# Mutations in a minibinder directed at a MerR family regulator

The target was a MerR family transcriptional regulator from Bacteroidota.

Target sequence: MSVSEKEETKKLFFTISEVSEMFELNASTLRFWEKEFELLKPSKNKKGNRTFTQKDIDYISKIVELVKQKGFTIQGAKEQLKKGGTGTQTLSNTAEVIAKLHSIKNKLIDLKDKI

Starting binder: SNLEKMATRMMINYISNTLNEVDRDFGQAYVVLYAKDPSIKKIKRMHTKASKEAHRELALYAASGLKDKDKRADLKKAIDKMIDVMDKAIKKAQ

The predicted pose of the binder on its target:
Amino acid sequence: MSVSEKEETKKLFFTISEVSEMFELNASTLRFWEKEFELLKPSKNKKGNRTFTQKDIDYISKIVELVKQKGFTIQGAKEQLKKGGTGTQTLSNTAEVIAKLHSIKNKLIDLKDKI
Amino acid sequence: SNLEKMATRMMINYISNTLNEVDRDFGQAYVVLYAKDPSIKKIKRMHTKASKEAHRELALYAASGLKDKDKRADLKKAIDKMIDVMDKAIKKAQ
Repeated sequence: MSVSEKEETKKLFFTISEVSEMFELNASTLRFWEKEFELLKPSKNKKGNRTFTQKDIDYISKIVELVKQKGFTIQGAKEQLKKGGTGTQTLSNTAEVIAKLHSIKNKLIDLKDKI
Repeated sequence: SNLEKMATRMMINYISNTLNEVDRDFGQAYVVLYAKDPSIKKIKRMHTKASKEAHRELALYAASGLKDKDKRADLKKAIDKMIDVMDKAIKKAQ
């Protein structure tokens, strides 16, 4: 592995196809969520194609957590997200991601030791 | 005894809550990693598989009242797989 610092290239915009692959959602589900969740409003580029920002990605991630992982209905997720300000940490660079992954590993080791 | 049943329930909740926290935290990390390198999707699938196994083994262990040593060992093995996935993700991210 190179010792040189790997510059983080943060992608500014994502297509609906990239978002679909990222979250394992079909495009129709994403379009439905756009209609249901007021704050999910991706811009359209000059060609009329949807472009998603990191803010949109973060918001979709919260919807996925509530609906797919915690079993909320769409209406329940809408109400939960209206409470806002969950203090959800936004990870922005590789160093923060690596620290998060180490934290996860430590939680699993601690769990295993207590079982 | 009622105290033993209460302690058992508390331990089951602790294990379940920890696994759920791990799933959420990894999902957050995964989104950032995917944006830089979509090949991380393979490691995400490994996490999903290991996490489903851990939740299933927890259910089996919990059904024994936390008394079946073989089910405890199976749960620990599933957790080891999740730890291995984290190691792979860290290596990929570096």

All structures and binding outcomes described here were computed, and none was measured.

## 1. Y30L+I90M

In the starting binder, the first template, Tyr30 grazed target Met22 and Ile90 lay against target Leu101 and His102. The Y30L+I90M variant was predicted to associate about as readily as the template, which was retained. Met90 kept both contacts and Leu30 made none that persisted, suggesting that little had changed.

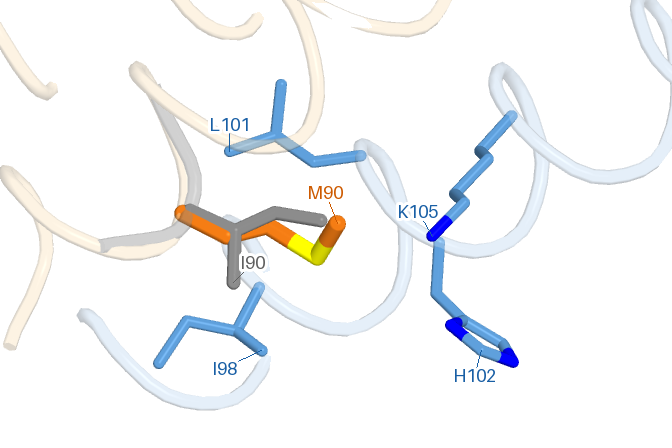
I90M near target Leu101 and His102, with the old binder superposed on the new pose (old side chain gray, new orange, target residues blue). Here and below, any dashes link polar atoms that lie close in one sampled model; a bond that most other predictions lack is treated as absent in the text.

## 2. V22T+K36R+K76A+A93L

Binder Val22 touched target Ile104 and Leu108, Lys36 grazed target Glu8 and Thr94, Lys76 met target Lys112 and Ile115, and Ala93 met target Ile98. With these mutations, predicted affinity held steady and the template stood. Arg36 hydrogen-bonded to target Thr94, and Thr22 and Leu93 broadened their contacts, perhaps offsetting Ala76's loss of target Ile115.

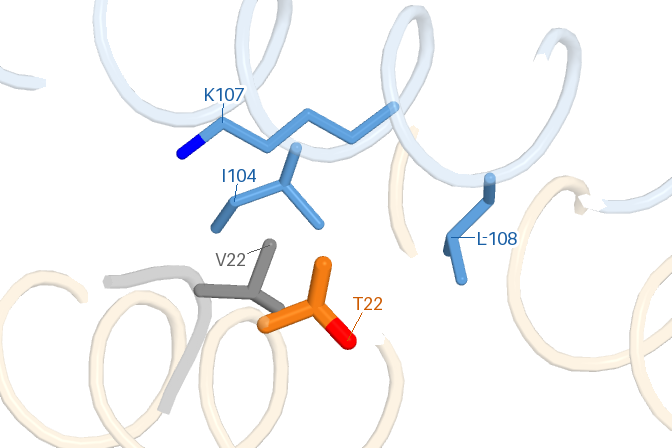
V22T beside target Ile104, Lys107 and Leu108.

## 3. V32A+K91L

Binder Val32 rested on target Leu91 and Val97, whereas Lys91 had no lasting target partner. The pair was judged neutral for predicted binding and was not adopted. Ala32 only brushed the same residues, so close packing there appeared dispensable.

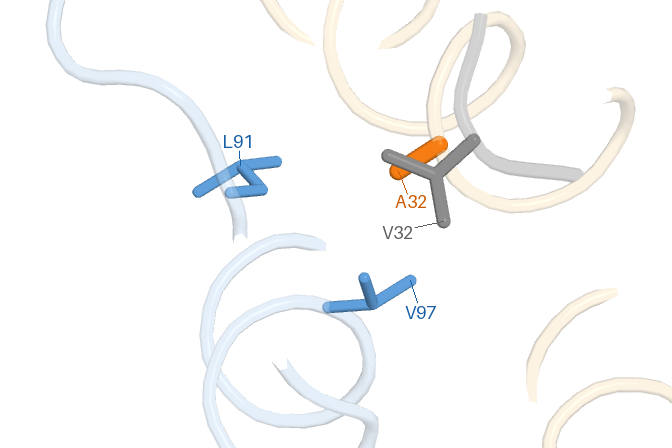
V32A beside target Leu91 and Val97.

## 4. E57R+M86I

Binder Glu57 lay outside the interface, and Met86 contacted target Ile104 and Lys105. This design was predicted to associate less readily than the template and was discarded. Ile86 added target Leu101, while binder Tyr34 lost its hydrogen bond to target Glu21. The contacts did not clearly explain the decline.

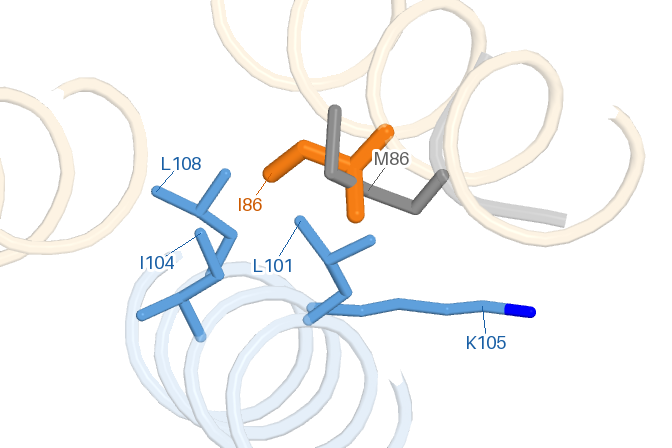
M86I among target Leu101, Ile104, Lys105 and Leu108.

## 5. R24K+Q28F+A35R+D80G

Binder Arg24 touched target Glu65, Gln28 skimmed the target loop around Gln89, Ala35 met target Phe14, and Asp80 formed a salt bridge with target Lys112. Modelled affinity fell, and the template was kept. Arg35 paired with target Asp58, and Lys24 and Phe28 reached target Gln69, but Gly80 lost the salt bridge. That loss, or glycine's low helix propensity, may have outweighed the gains.

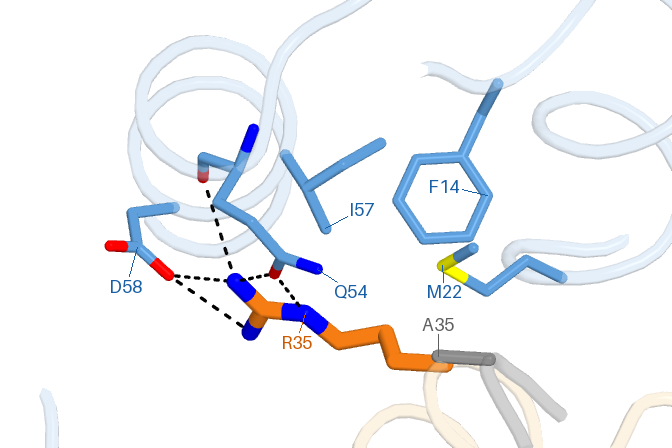
A35R near target Phe14, Gln54, Ile57 and Asp58.

## 6. V22T+D25R

Binder Val22 and Asp25 both touched target Ile104, and the aspartate paired with target Lys107. The mutations counted as neutral for predicted binding and were set aside. Thr22 reached target Lys107, while Arg25 exchanged the salt bridge for a hydrogen bond to target Ser103. These contacts possibly compensated for placing a positive charge beside target Lys100.

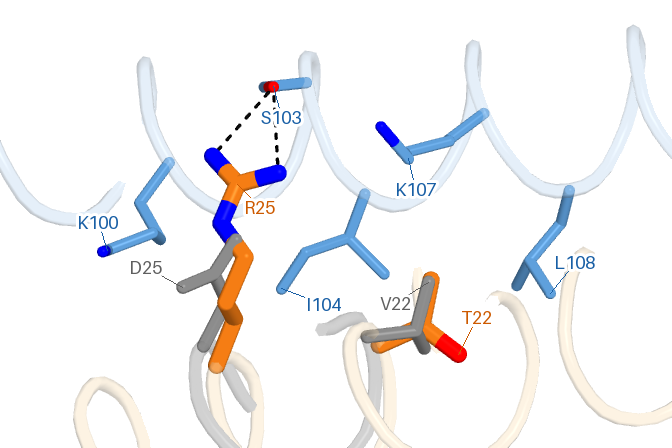
V22T+D25R near target Lys100, Ser103, Ile104 and Lys107.

## 7. Y30F+K36L

Binder Tyr30 lightly touched target Met22, as Lys36 did target Glu8 and Thr94. The variant was expected to associate about as readily as the template, which remained. Phe30 settled against target Met22 and Leu36 against target Lys10, additions apparently too peripheral to matter.

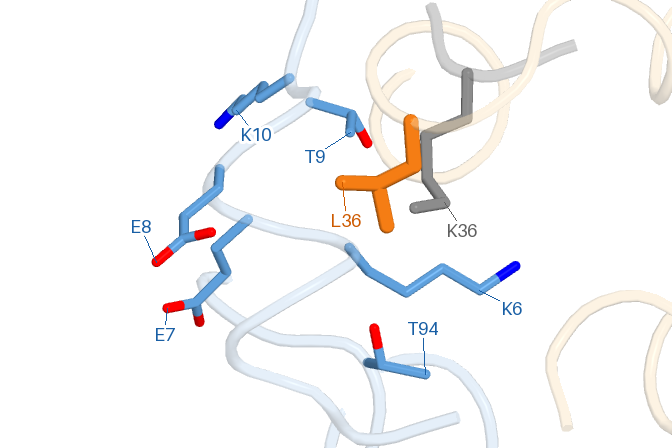
K36L near target Lys6 to Lys10 and Thr94.

## 8. L19E+R24E+A29M+Y30L

Binder Leu19, Arg24, Ala29 and, faintly, Tyr30 contacted target Leu111, Glu65, Leu101 and Met22, respectively. Predicted affinity fell steeply, and the design was dropped. The pose shifted, with Met29 meeting target Leu108 and the other three losing contact. Glutamate was probably ill suited to facing either a hydrophobic leucine or another glutamate.

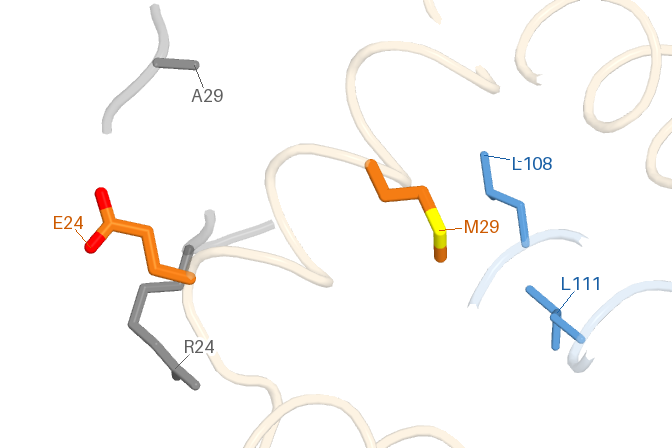
R24E+A29M with target Leu108 and Leu111, the old binder superposed on the new pose.

## 9. K36Y+K41M+I79M+I90H

Binder Lys36 grazed target Glu8 and Thr94, Lys41 met target Glu21, Ile79 touched target Leu108 and Leu111, and Ile90 touched target Leu101 and His102. The combination was judged a gain for predicted binding and became the template.

Tyr36 lay against target Lys6, Glu7, Lys10 and Thr94, hydrogen-bonding to the glutamate, and binder Ala35 formed a backbone hydrogen bond with target Lys11. Met79 added target Lys112 and Ile115, Met41 kept its partner, and His90 exchanged target Leu101 for Ile98. The tyrosine's broad ring and hydroxyl plausibly secured the target's N-terminal segment, although no mutation was tested alone.

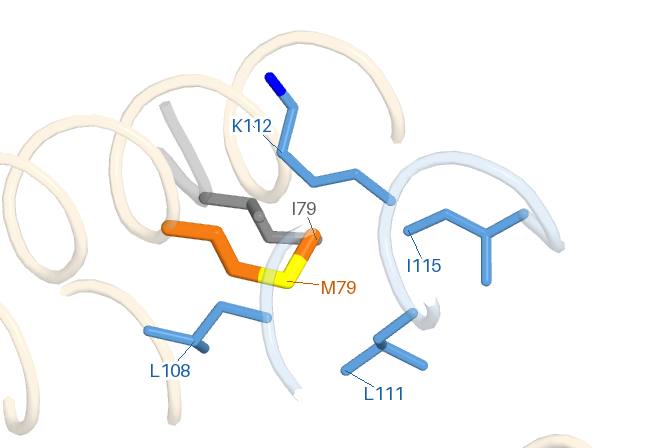
I79M among target Leu108, Leu111, Lys112 and Ile115.

## 10. Y34R+Y36K

In the new template, Tyr34 covered target Phe14 and Met22, and Tyr36 linked the target's N-terminal segment with its Thr94. The variant was predicted to associate less readily and was rejected. Arg34 had no stable partner, and Lys36 made only a hydrogen bond to target Thr94. Flexible, charged side chains seemed unable to replace the rings' packing.

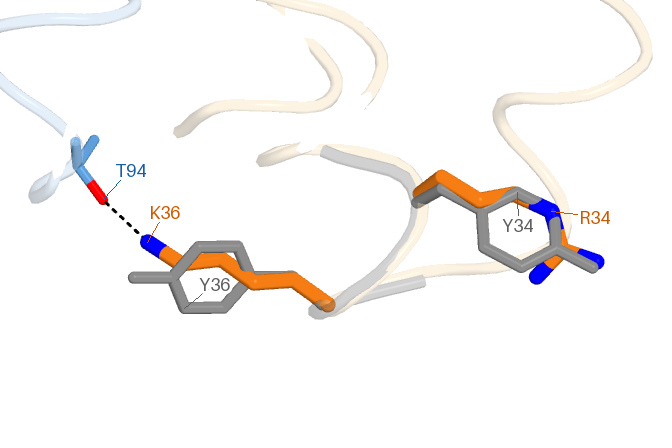
Y34R+Y36K with target Thr94, the old binder superposed on the new pose.

## 11. Y36I+M86L

Binder Tyr36 engaged target Lys6, Glu7, Lys10 and Thr94, while Met86 touched target Ile104 and Lys105. Computed affinity fell sharply, leaving the template in place. Leu86 preserved both contacts, but Ile36 merely brushed target Thr94. Loss of the tyrosine was the more visible explanation, though the change at 86 may have contributed.

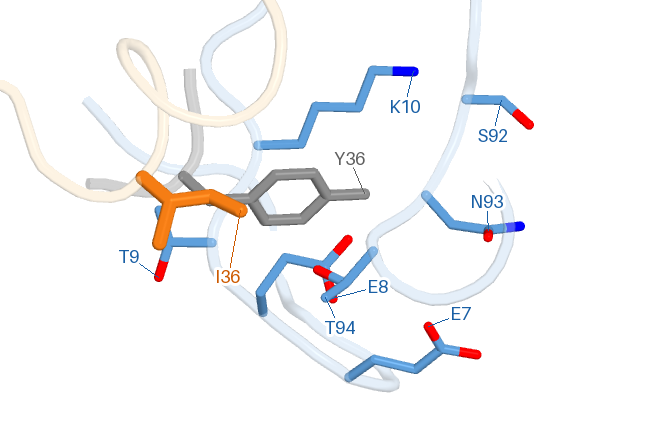
Y36I near target Glu7, Lys10 and Thr94.

## 12. F26V+D87Y

Binder Phe26 rested on target Leu101, and Asp87 paired with target Lys105. The design was rated a large loss for predicted binding and was discarded. Val26 touched target Ile104 instead, and Tyr87 found no lasting partner. Shrinking a hydrophobic side chain while removing a salt bridge probably weakened the hold on this target helix.

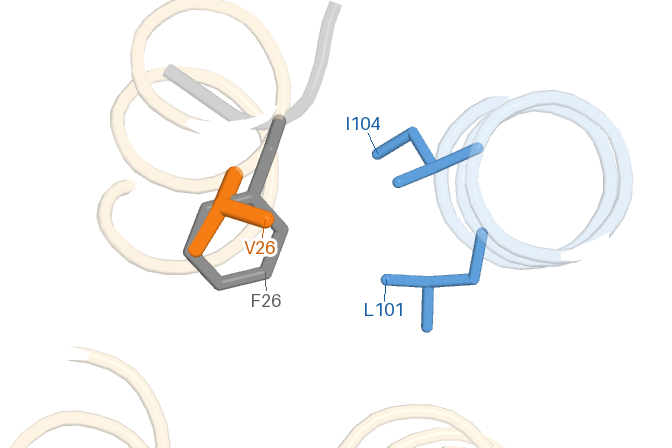
F26V beside target Leu101 and Ile104.

## 13. E21Y+R24H+D25Q+I83W

Binder Glu21 paired with target Lys107, and Asp25 with target Lys100 and Lys107. Arg24 touched target Glu65, and Ile83 touched target Lys105 and Leu108. The variant was modelled as associating less readily than the template, which stayed. His24, Gln25 and Trp83 each gained a hydrogen bond, but Tyr21 and Gln25 could not form the salt bridges, a likely source of the decline.

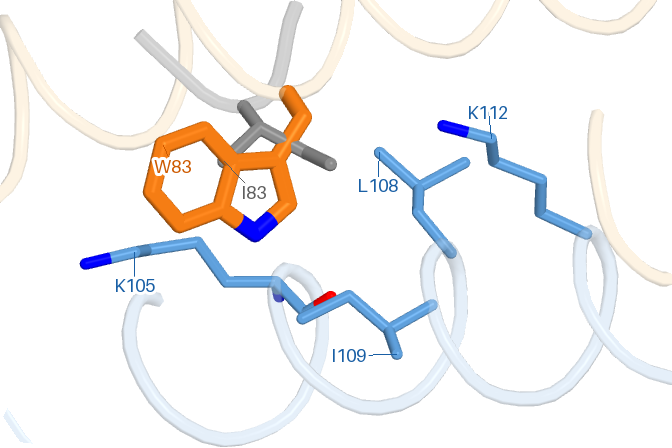
I83W among target Lys105, Leu108, Ile109 and Lys112.

## 14. L75R+K76Q

Binder Leu75 touched target Ile115, and Lys76 hydrogen-bonded to the backbone of target Lys112 and Ile115. Predicted affinity was essentially unchanged, so the template was kept. Arg75 took over the bond to target Ile115 while Gln76 retained the other, apparently an even exchange.

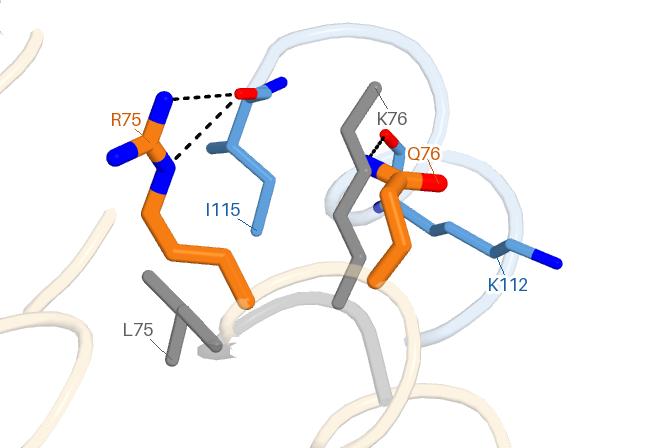
L75R+K76Q beside target Lys112 and Ile115.

## 15. R24H+R72E

Binder Arg24 touched target Glu65 but lay near the like charge of target Lys70, and Arg72 grazed target Ile115. The pair was judged favorable for predicted binding and entered the template. His24 hydrogen-bonded to target Glu65, Glu72 settled against target Ile115, and binder Gln28 bonded to the backbone of target Gln89. Relief of repulsion may have helped. R24H had also appeared in design 13, however, so either other mutations masked its benefit there or R72E mattered here.

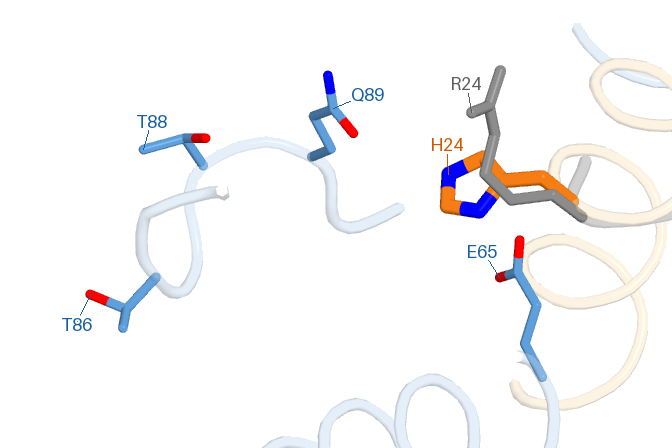
R24H near target Glu65, Thr86, Thr88 and Gln89.

## 16. V31I+Y34R+A35K+D87E

Binder Val31 touched target Met22, Phe23 and Ile57, Tyr34 covered target Phe14 and Met22, Ala35 bonded to the backbone of target Lys11, and Asp87 paired with target Lys105. The variant was predicted to associate far less readily and was rejected. Glu87 kept the salt bridge, but Ile31 retained only target Phe23, Arg34 made glancing contacts, and Lys35 moved to target Gln54. The new side chains at 31, 34 and 35 probably disrupted a close fit.

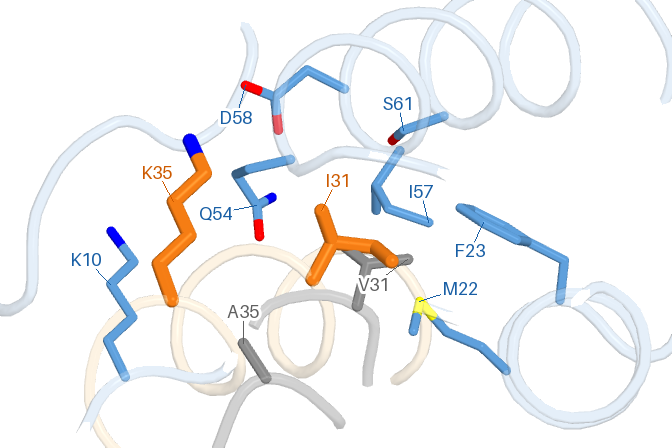
V31I+A35K near target Lys10, Met22, Phe23, Gln54 and Ile57.

## 17. Q28N+Y36E

Binder Gln28 bonded to the backbone of target Gln89, and Tyr36 engaged the target's N-terminal segment. Expected affinity fell steeply, and the template stood. The shorter Asn28 lost its hydrogen bond, Glu36 touched only target Thr9, and binder Ala35 lost its backbone bond. Without the ring, the segment again seemed poorly held.

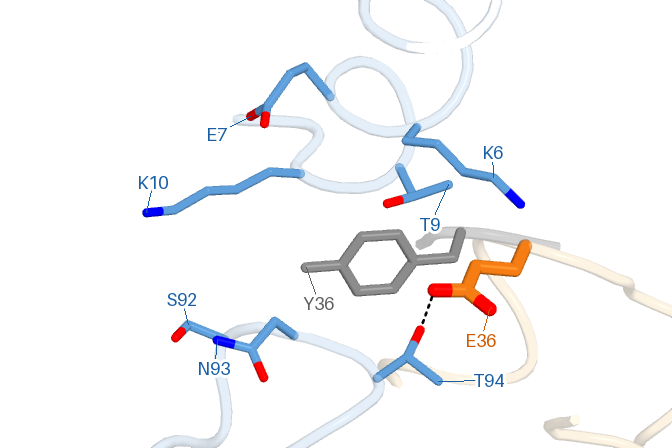
Y36E near target Lys6, Glu7, Thr9, Lys10 and Thr94.

## The final design and the target's preferences

Design 15 was the best overall. It carried R24H+K36Y+K41M+R72E+I79M+I90H and was predicted to bind far better than the starting binder, with a confidently modelled interface.

Final sequence: SNLEKMATRMMINYISNTLNEVDHDFGQAYVVLYAYDPSIMKIKRMHTKASKEAHRELALYAASGLKDKDKEADLKKAMDKMIDVMDKAHKKAQ

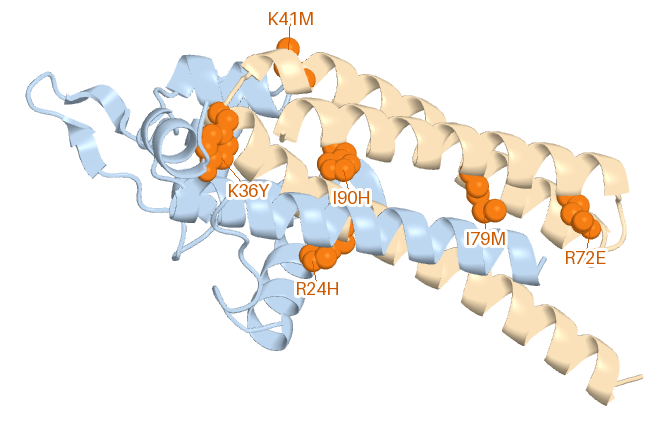
The final complex, with the target pale blue, the binder pale orange and side chains differing from the start as orange spheres.

The predictions favored a hydrophobic binder face, including Val22, Phe26, Met79, Ile83 and Met86, along target Leu101, Ile104, Leu108 and Leu111. Acidic residues at binder positions 21, 25, 80 and 87 complemented the flanking target lysines. At a second patch, the preferred binder residues were a compact Val31 and aromatic Tyr34 against target Met22, with a small Ala35 and aromatic Tyr36 against the target's N-terminal segment. Histidine at binder position 24, facing target Glu65, was favored together with Glu72.

The predictions disfavored designs that replaced binder Phe26, Tyr34, Tyr36 or Met86, put long basic side chains at 35, placed glutamates at 19 and 24, or removed the acids at 21 and 25 together. Binder positions 32, 75, 76, 91 and 93 tolerated the changes tried. Because every design combined mutations, these assignments to individual positions remained inferences.